# Substitutions in an antibody Fv modelled against a DUF2795 protein

The target was a DUF2795 domain-containing protein from Actinomycetes, possibly a single domain of a longer chain.

Target sequence: MIASWTSVQPFPHVRVELSIVTVTRIEIADAVEDAFDAPPASKEDLLAWATANSARVEVLETLGRLPDTSFRSLRELWAHLSGVPVGD

The site combined helical residues, including R25, I26, D30, E33, R75 and W78, with a loop running from P85 to D88. All structures and outcomes here came from computer predictions, not from measurements.

Starting Fv: VH: QVQLKESGPGLVAPSQSLSITCTVSGFSLTKYDVHWVRQPPGKGLEWLGMMWEGGDESYNSALKSRLSISKDNSKSQVFLKMNSLQTDDTAMYYCASFRRELTLSFKYWGQGTSVTVSS VL: DIVMTQSPSSLAMSVGQKVTMNCKSSQSLLDSDDDDIEDAWYQQKPGQSPKLLIYFASIPRSGVPDRFIGSGSGTDFTLTISSVEAEDLADYFCQQSSFDSSTFGGGTKVEIK

A model of the two together, with the target as the first chain:
């Protein structure tokens, strides 16, 4: 005897509400500012400092958008990270 | 929580000097620039000058001969001095701040302190 | 000398109308990258300190309602309130900044009629 395939009603629509923690320039600065104690800082230096400071993956992904070059200051990053808000 | 608070004399006689203190909390003066802005009654905002996070100063060129800005990082205080006051220096005086590595706009403002120059 | 010319000096609008105000700088203060346009807009309600609304010409500060829209580049900048509300009664100031100086526009007084 084939068992009935009567299933439970479809689960309610579960919307995973993204915890929208937008990456901000404050957050990036706090993750990498120590790299500029001895400028210039390469993209690799910035990623290493952010990793050492336990920056979340979204910060590391944002830093990954930078060109493979060296930067003289934090302020030089923002031209490459347009659309990243300053933050609160 | 970030706060800025201006403290000044309230009333000053003409030809005297003005001294105002901006006391900050919630950030370090070694990371944040502090600006002075004034507003005469019923009028617009006038930028006076700034104290850089590194300890340098910049001034409004029209007022530079009368202005001096200094700071004490350990006390979290920035000081404005203005000499040779006249009645048209009557205004609300604000300090404002942020981090110039992030933007040159002023995210944080004090409540202001009123200065009246009157004989 | 950088002069910020703001217009109009005042306007009166009914609730729900579009408000537009403009600033023109006497010269461009662009740094080497156009993404760092240092134009800002401030709201000042009666008896209060100025409050930053818009920075980088077009980016709203966190918590600023969507009806506030900044635009422009070079020397010409605009603040628009797409549908004005009673609580938007204030003076509005544009600001252009360089590393060692700053200049405010003369202001626009927005009244609700």
């Amino acid at each position: 005897m084939i068992a009935s395939w009567t299933s439970v009603q479809p689960f309610p629509h579960v919307r995973v509400e993204l915890s929208i923690v937008t990456v901000t320039r404050i957050e990036i600065a706090d993750a990498v500012e120590d790299a500029f104690d001895a400028p210039p800082a390469s993209k690799e230096d910035l990623l290493a400092w952010a990793t050492a400071n336990s920056a979340r993956v979204e910060v590391l992904e944002t830093l990954g958008r930078l060109p493979d070059t060296s930067f003289r200051s934090l302020r030089e990053l923002w031209a490459h990270l347009s659309g990243v808000p300053v933050g609160d | 929580q970030v706060q800025l608070k201006e403290s000044g004399p309230g009333l000053v006689a003409p030809s005297q000097s003005l001294s105002i203190t901006c006391t900050v909390s919630g950030f370090s003066l070694t990371k944040y620039d502090v600006h002075w802005v004034r507003q005469p009654p019923g009028k617009g905002l006038e930028w006076l000058g700034m104290m850089w996070e590194g300890g340098d100063e910049s001034y409004n060129s029209a007022l530079k001969s009368r202005l001096s800005i200094s700071k004490d990082n350990s006390k979290s205080q920035v000081f404005l001095k203005m000499n040779s006051l006249q009645t048209d220096d009557t205004a609300m005086y604000y300090c404002a701040s942020f981090r110039r590595e992030l933007t040159l706009s002023f995210k944080y403002w004090g409540q202001g302190t009123s200065v009246t120059v009157s004989s | 000398d950088i002069v910020m010319t703001q217009s109009p000096s005042s306007l009166a609008m009914s609730v729900g109308q579009k408000v537009t105000m403009n600033c023109k700088s006497s010269q461009s203060l662009l740094d080497s990258d156009d993404d760092d346009i240092e134009d800002a807009w401030y709201q000042q309600k009666p008896g209060q300190s100025p409050k930053l609304l818009i920075y980088f010409a077009s980016i709203p500060r966190s918590g600023v309602p969507d009806r506030f829209i900044g635009s422009g580049s070079g020397t010409d900048f605009t603040l628009t309130i797409s549908s004005v509300e009673a609580e938007d009664l204030a003076d509005y100031f544009c600001q252009q900044s360089s590393f060692d100086s700053s200049t405010f526009g003369g202001g626009t007084k927005v009244e609700i009629k």

Binder residues are marked VH or VL and numbered sequentially along each chain, without an antibody numbering scheme; unmarked residues are the target's. At the start, CDR-H3 made most of the contacts. Each variant was built on and compared with the working design, meaning the best one up to that point.

## VH L102D and VL Y55M

Following VH L102D and VL Y55M, the complex showed impaired predicted binding. VH L102 had nestled among R25, I26, W78 and V86, while VL Y55 had touched V86 and hydrogen-bonded to its backbone. The variant could not be placed reliably. Burying aspartate in largely nonpolar surroundings was a plausible cost, although neither substitution was tested alone.

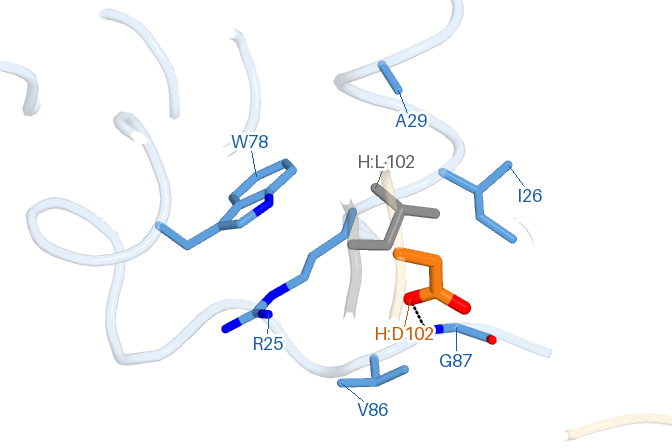
VH L102D near R25, I26, W78 and V86, with the old side chain gray, the new one orange and target residues blue. Here and below, any dashes link polar atoms that lie close in one sampled model; the text counts only contacts that most of the models share.

## VL D34S, D35Y and F99L

The variant with VL D34S, D35Y and F99L was a better predicted binder than the working design. Neither aspartate had held a steady contact. VL Y35 now lay against E76 and A79 and made a backbone hydrogen bond to R75. VL S34 stayed free of the target, and VL L99 gave up the phenylalanine's contact with R75. All three substitutions were carried forward.

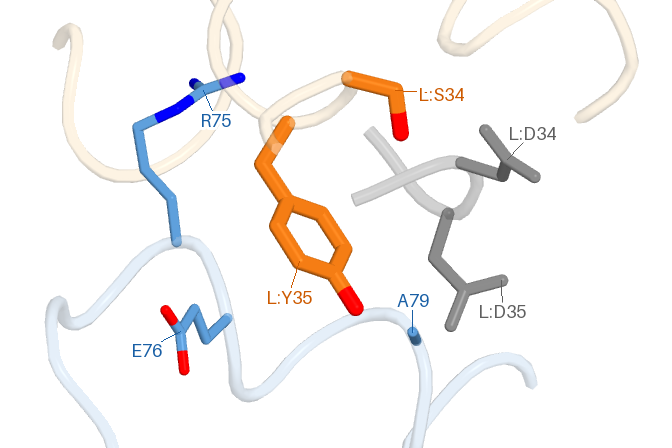
VL D35Y and D34S with R75, E76 and A79, the old binder overlaid on the new pose.

## VL Y35A

Versus the working design, VL Y35A was predicted to bind about equally well. Alanine touched R75 but lost the hydrogen bond and the contacts with E76 and A79. The ring therefore seemed dispensable, and the preceding gain may have owed more to removing negative charge near E76. Tyrosine stayed.

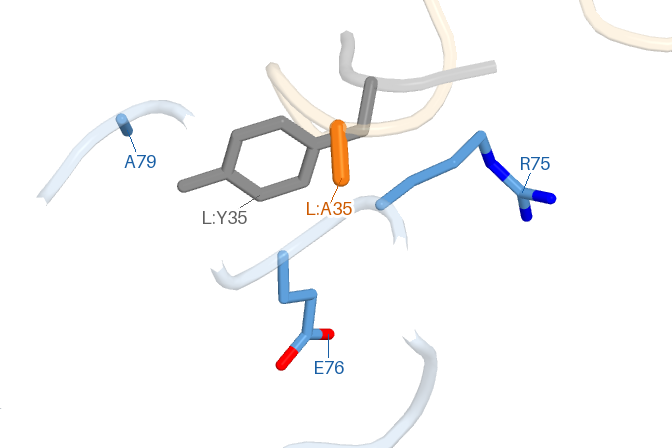
VL Y35A beside R75, E76 and A79.

## VL S32T

The VL S32T variant was expected to associate about as readily as the working design. Serine had only grazed R72, and threonine made no lasting contact, so its extra methyl group apparently had little to act on. Serine was retained.

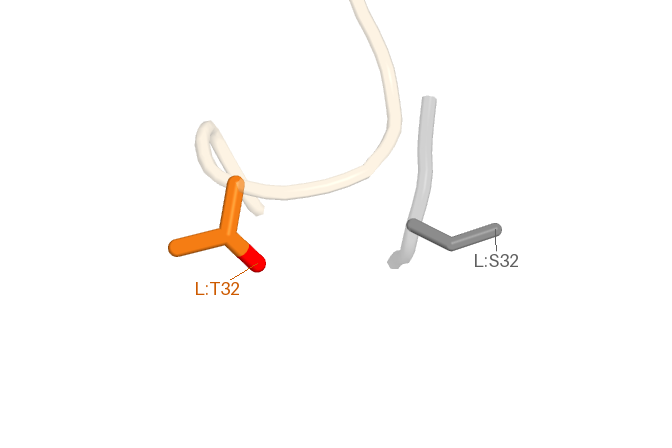
VL S32T, with the old binder overlaid on the new pose and no target residue close enough to draw.

## VL D33G

Predicted binding strength for VL D33G seemed level with the working design. Glycine removed a salt bridge to R72, suggesting that this pair contributed little, as is common when water competes for exposed charges. Aspartate remained.

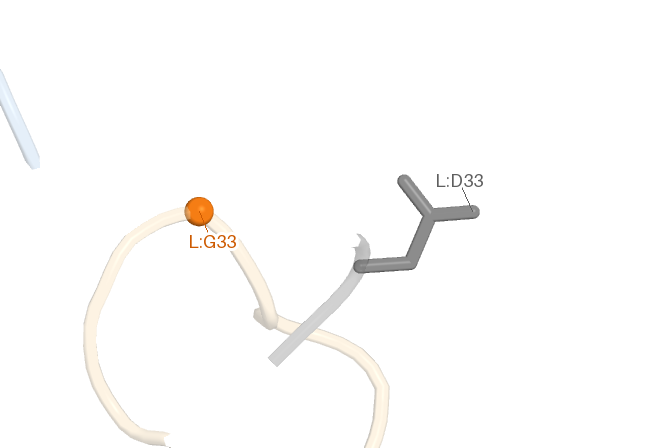
VL D33G, with the old binder overlaid on the new pose and no target residue within drawing range.

## VH L102Y, VL D33Y and VL D36E

Once VH L102Y, VL D33Y and VL D36E were in the sequence, predicted affinity was far lower. No dependable pose emerged. The substitutions altered the leucine beside I26 and W78 and the aspartates paired with R72 and R75. Since VL D33 had been dispensable, crowding by VH Y102 was a reasonable suspect, but the other changes could have contributed.

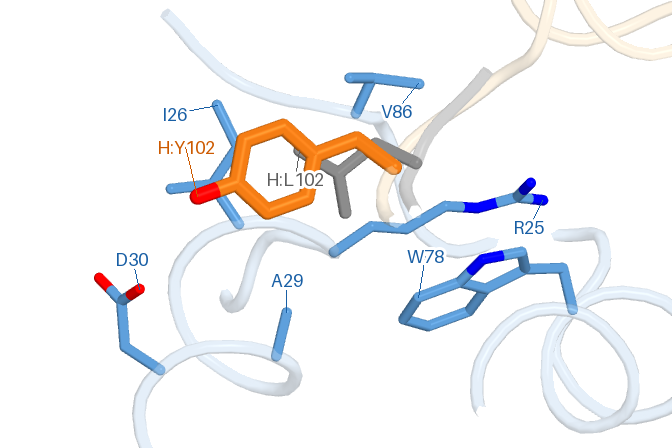
VH L102Y among R25, I26, A29, W78 and V86.

## VL Y55F

Following VL Y55F, modelled binding was essentially unchanged. In the working design this framework tyrosine rested on V86 without its original hydrogen bond, and phenylalanine kept that contact. The pose shifted and VH F98 left I26, but the hydroxyl appeared unnecessary here. The substitution was not adopted.

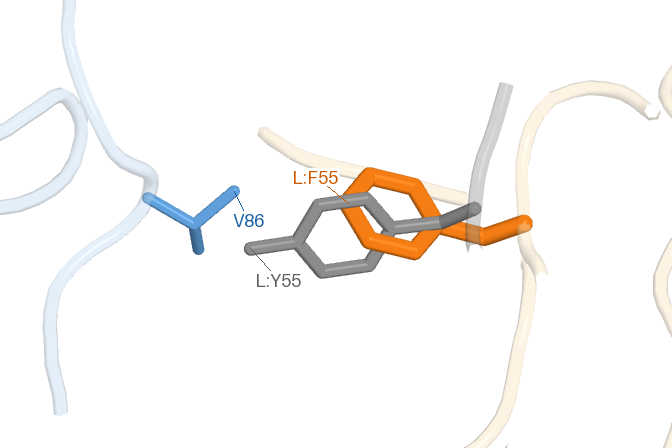
VL Y55F next to V86.

## VH R100L and T103Y

The variant with VH R100L and T103Y was a far worse predicted binder than the working design. VH R100 had made a backbone hydrogen bond to R75, which VH T103 only brushed. Leucine could in principle keep a backbone bond, so the absence of a credible pose may have reflected a distorted CDR-H3 or tyrosine's bulk.

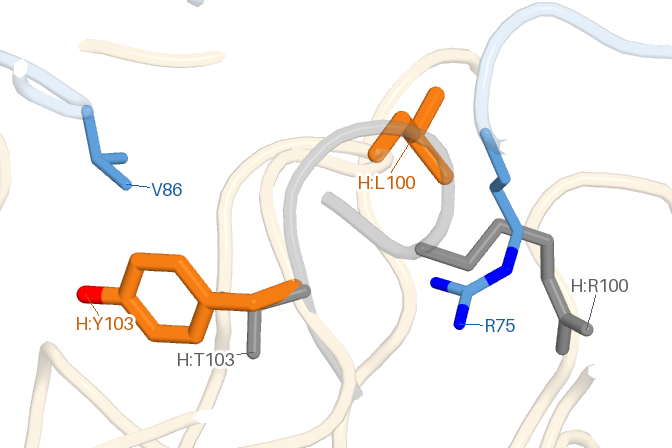
VH T103Y and R100L with R75 and V86, the variant overlaid on the earlier design's pose.

## VL I59F

Versus the working design, VL I59F was computed to bind about as well. Isoleucine in CDR-L2 had just reached R25, whereas phenylalanine lay against S82 and G83. These small residues probably offered little nonpolar surface to bury, and isoleucine was kept.

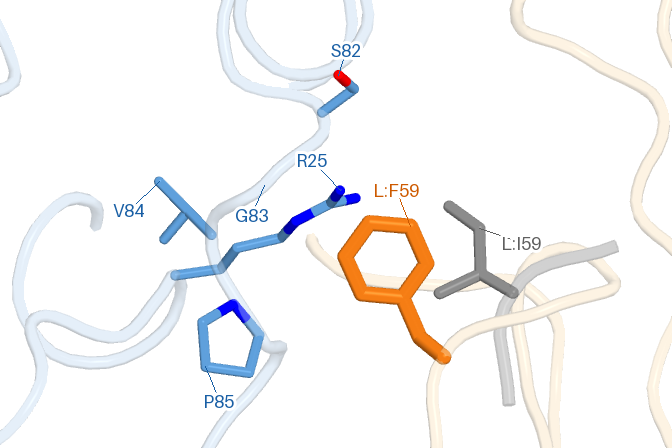
VL I59F near R25, S82, G83 and P85.

## VH L102Y, VH Y108S and VL Y35F

With VH L102Y, VH Y108S and VL Y35F, the Fv was expected to associate far less readily than the working design. Its position on the target was uncertain. VH Y108 had only skimmed D88, and VL position 35 had tolerated alanine. Suspicion again fell on tyrosine overfilling the space around VH L102, although that substitution was never isolated.

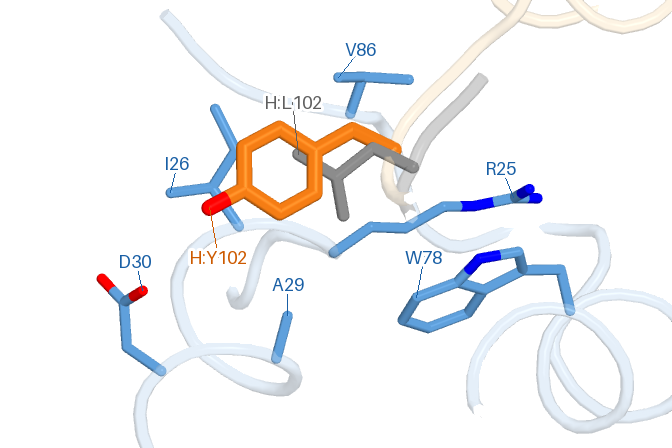
VH L102Y with R25, I26, D30, W78 and V86.

## VH L102P and K107R

Predicted binding strength with VH L102P and K107R seemed lower than for the working design. Proline kept the leucine's neighbours. Arginine retained the lysine's hydrogen bond to the G87 backbone and touched V86, but left D88, which paired with VL R61 instead. VH F98 lost I26 and V86, and VH E101 bonded differently to W78. Proline may have constrained the loop, though the pair could not be disentangled.

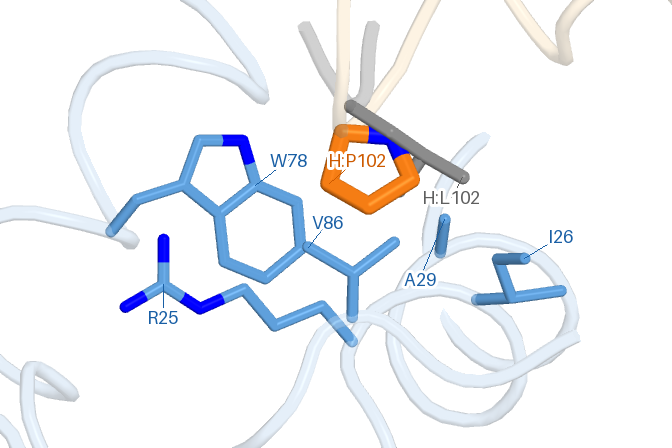
VH L102P among R25, I26, A29, W78 and V86.

## VH K107F

Once VH K107F was in the sequence, predicted affinity was far higher. Phenylalanine gave up the lysine's salt bridge to D88 and hydrogen bond to G87, and settled against V86. VH L102 gained a backbone hydrogen bond to R25, while VH F98 left I26 and V86. Covering valine with a nonpolar ring was apparently worth more than the flexible lysine's polar contacts. This variant became the working design.

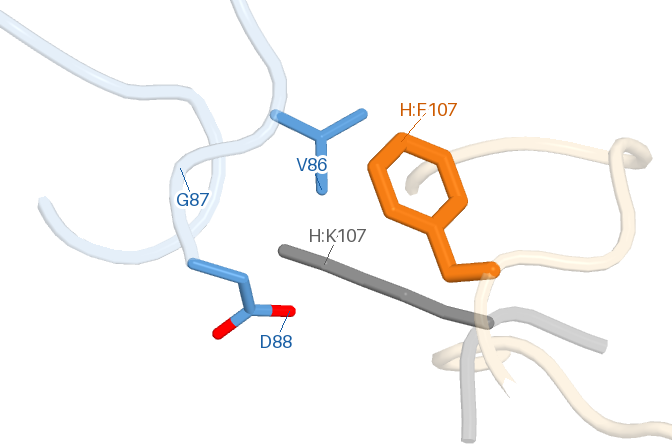
VH K107F beside V86, G87 and D88.

## VH R99S, F107W and Y108F

Following VH R99S, F107W and Y108F, the complex showed severely impaired predicted binding. VH R99 had formed salt bridges with D30 and E33, VH F107 had covered V86, and VH Y108 had hydrogen-bonded to D88. None of the replacements held a steady contact. The pose moved, separating VH K31 from E33 and bringing VH D33, W52 and E53 to R75. Losing the arginine was one likely cause among several.

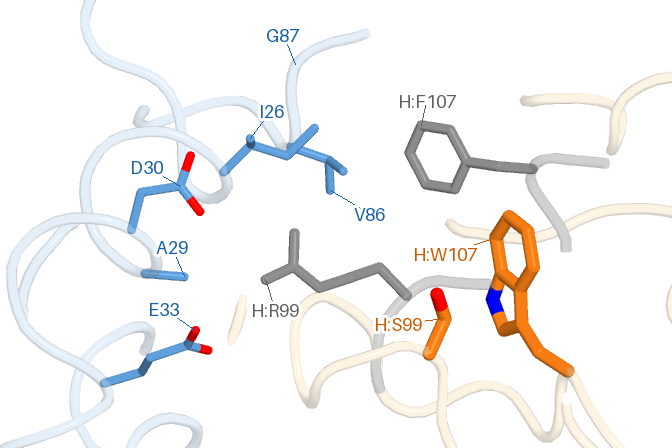
VH R99S and F107W near I26, D30, E33 and V86.

## VL D33E

The VL D33E variant was about as good a predicted binder as the working design. By now the aspartate had no stable target partner, and the longer glutamate found none either. As with glycine, the position seemed indifferent, and it was left alone.

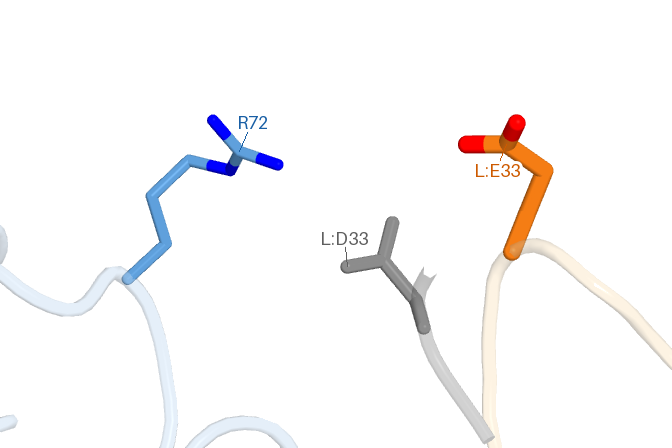
VL D33E and the target's R72.

## VH L102I

Versus the working design, VH L102I was predicted to bind worse. Isoleucine still touched R25, I26, A29 and W78 and added V86, but the backbone hydrogen bond to R25 disappeared. With hydrophobicity nearly constant, shape was the likely explanation: isoleucine branches closer to the backbone and may have hindered its approach.

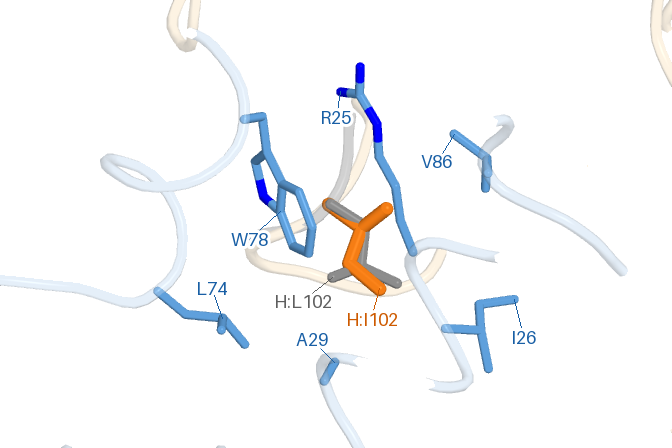
VH L102I surrounded by R25, I26, A29, W78 and V86.

## VH D56R and VL D39L

With VH D56R and VL D39L, the Fv was expected to associate more readily than the working design. Neither position, in CDR-H2 and CDR-L1 respectively, contacted the target steadily before or after. Elsewhere, VL D31 paired with R75, VL Y35 left that residue, and VL S34 met W78 and formed a backbone-to-backbone hydrogen bond with A79. The effect seemed indirect, perhaps through loop rearrangement or less repulsion from the acidic target. Both substitutions were carried forward.

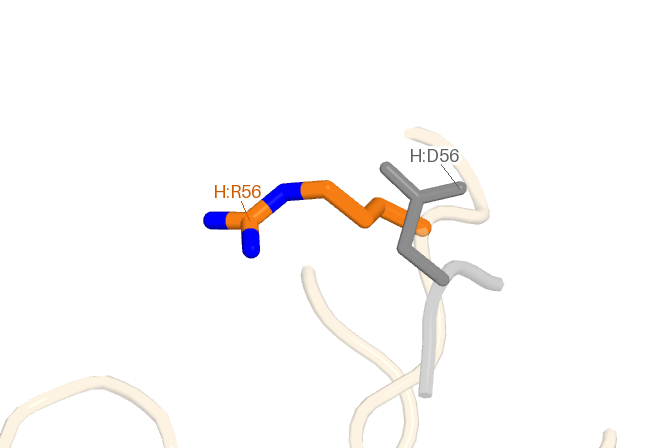
VH D56R, with no target residue near enough to draw.

## VH R99F

Predicted binding strength for VH R99F seemed far lower than for the working design. Phenylalanine exchanged the salt bridges with D30 and E33 for packing against I26 and V86. The pose shifted, and VH E101 lost its hydrogen bond to the L74 backbone. Together with the serine-containing variant, this suggested that the acidic patch needed a positive partner.

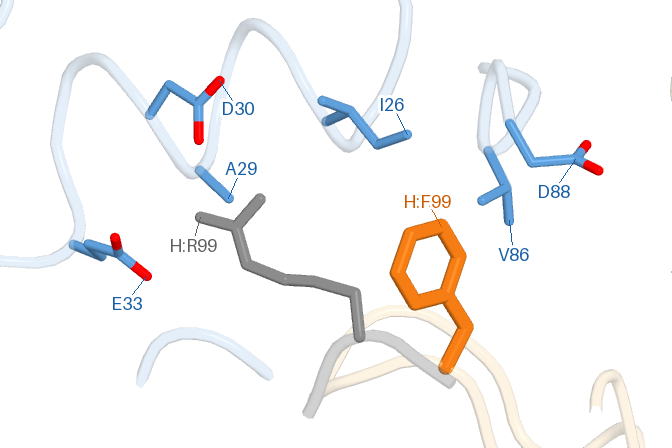
VH R99F near I26, D30, E33 and V86.

## VH E101I, L102I and T103I

Once VH E101I, L102I and T103I were in the sequence, predicted affinity was lower. VH I101 kept its backbone bond to W78 but lost the glutamate's packing and hydrogen bonds with L74 and R75. VH I102 lost W78 and the backbone bond to R25, while VH I103 still touched V86. Because VH L102I had been unfavorable alone, the other substitutions' share remained unclear.

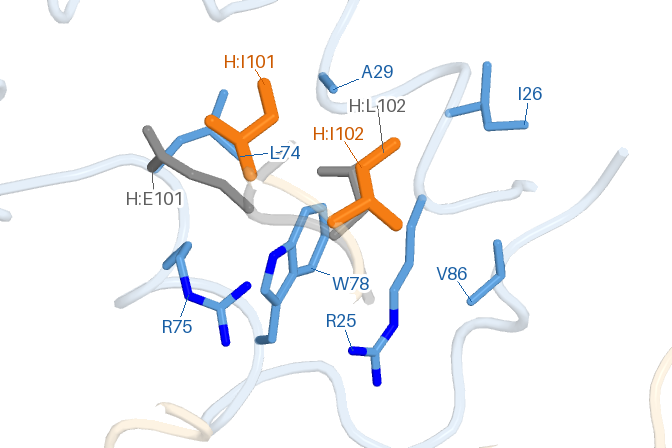
VH L102I and E101I with R25, I26, L74, R75 and W78.

## The final design and what the target favored

The best design overall carried VH D56R and K107F with VL D34S, D35Y, D39L and F99L. It was predicted to bind far better than the starting Fv, with a confidently modelled interface.

Final Fv: VH: QVQLKESGPGLVAPSQSLSITCTVSGFSLTKYDVHWVRQPPGKGLEWLGMMWEGGRESYNSALKSRLSISKDNSKSQVFLKMNSLQTDDTAMYYCASFRRELTLSFFYWGQGTSVTVSS VL: DIVMTQSPSSLAMSVGQKVTMNCKSSQSLLDSDSYDIELAWYQQKPGQSPKLLIYFASIPRSGVPDRFIGSGSGTDFTLTISSVEAEDLADYFCQQSSLDSSTFGGGTKVEIK

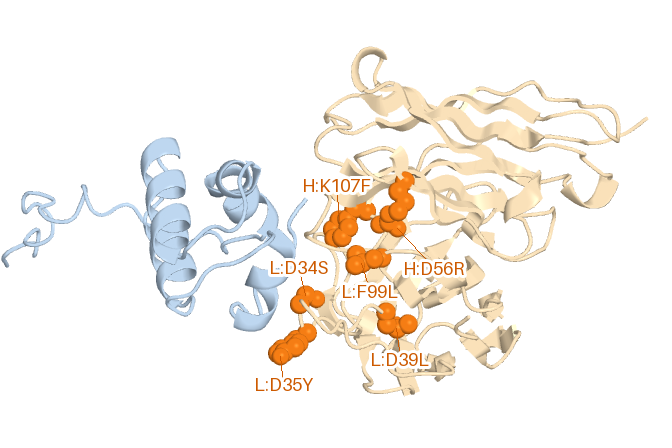
The whole final complex, with the target pale blue, the binder pale orange and side chains differing from the start as orange spheres.

The predictions favored an interface carried by CDR-H3: arginine at VH 99 facing D30 and E33, leucine at VH 102 among R25, I26, A29 and W78, and phenylalanine at VH 107 against V86. VH E101 hydrogen-bonded to the L74 and R75 backbone, though its importance was never isolated. VL position 55 accepted either tyrosine or phenylalanine against V86, while VL positions 32, 33, 35 and 59 tolerated the single substitutions tried.

Variants that shed non-contacting aspartates also fared better, although those changes always came in groups. The predictions argued against removing the positive charge at VH 99, changing VH R100 and T103 together to leucine and tyrosine, or replacing VH L102, where even isoleucine was unfavorable.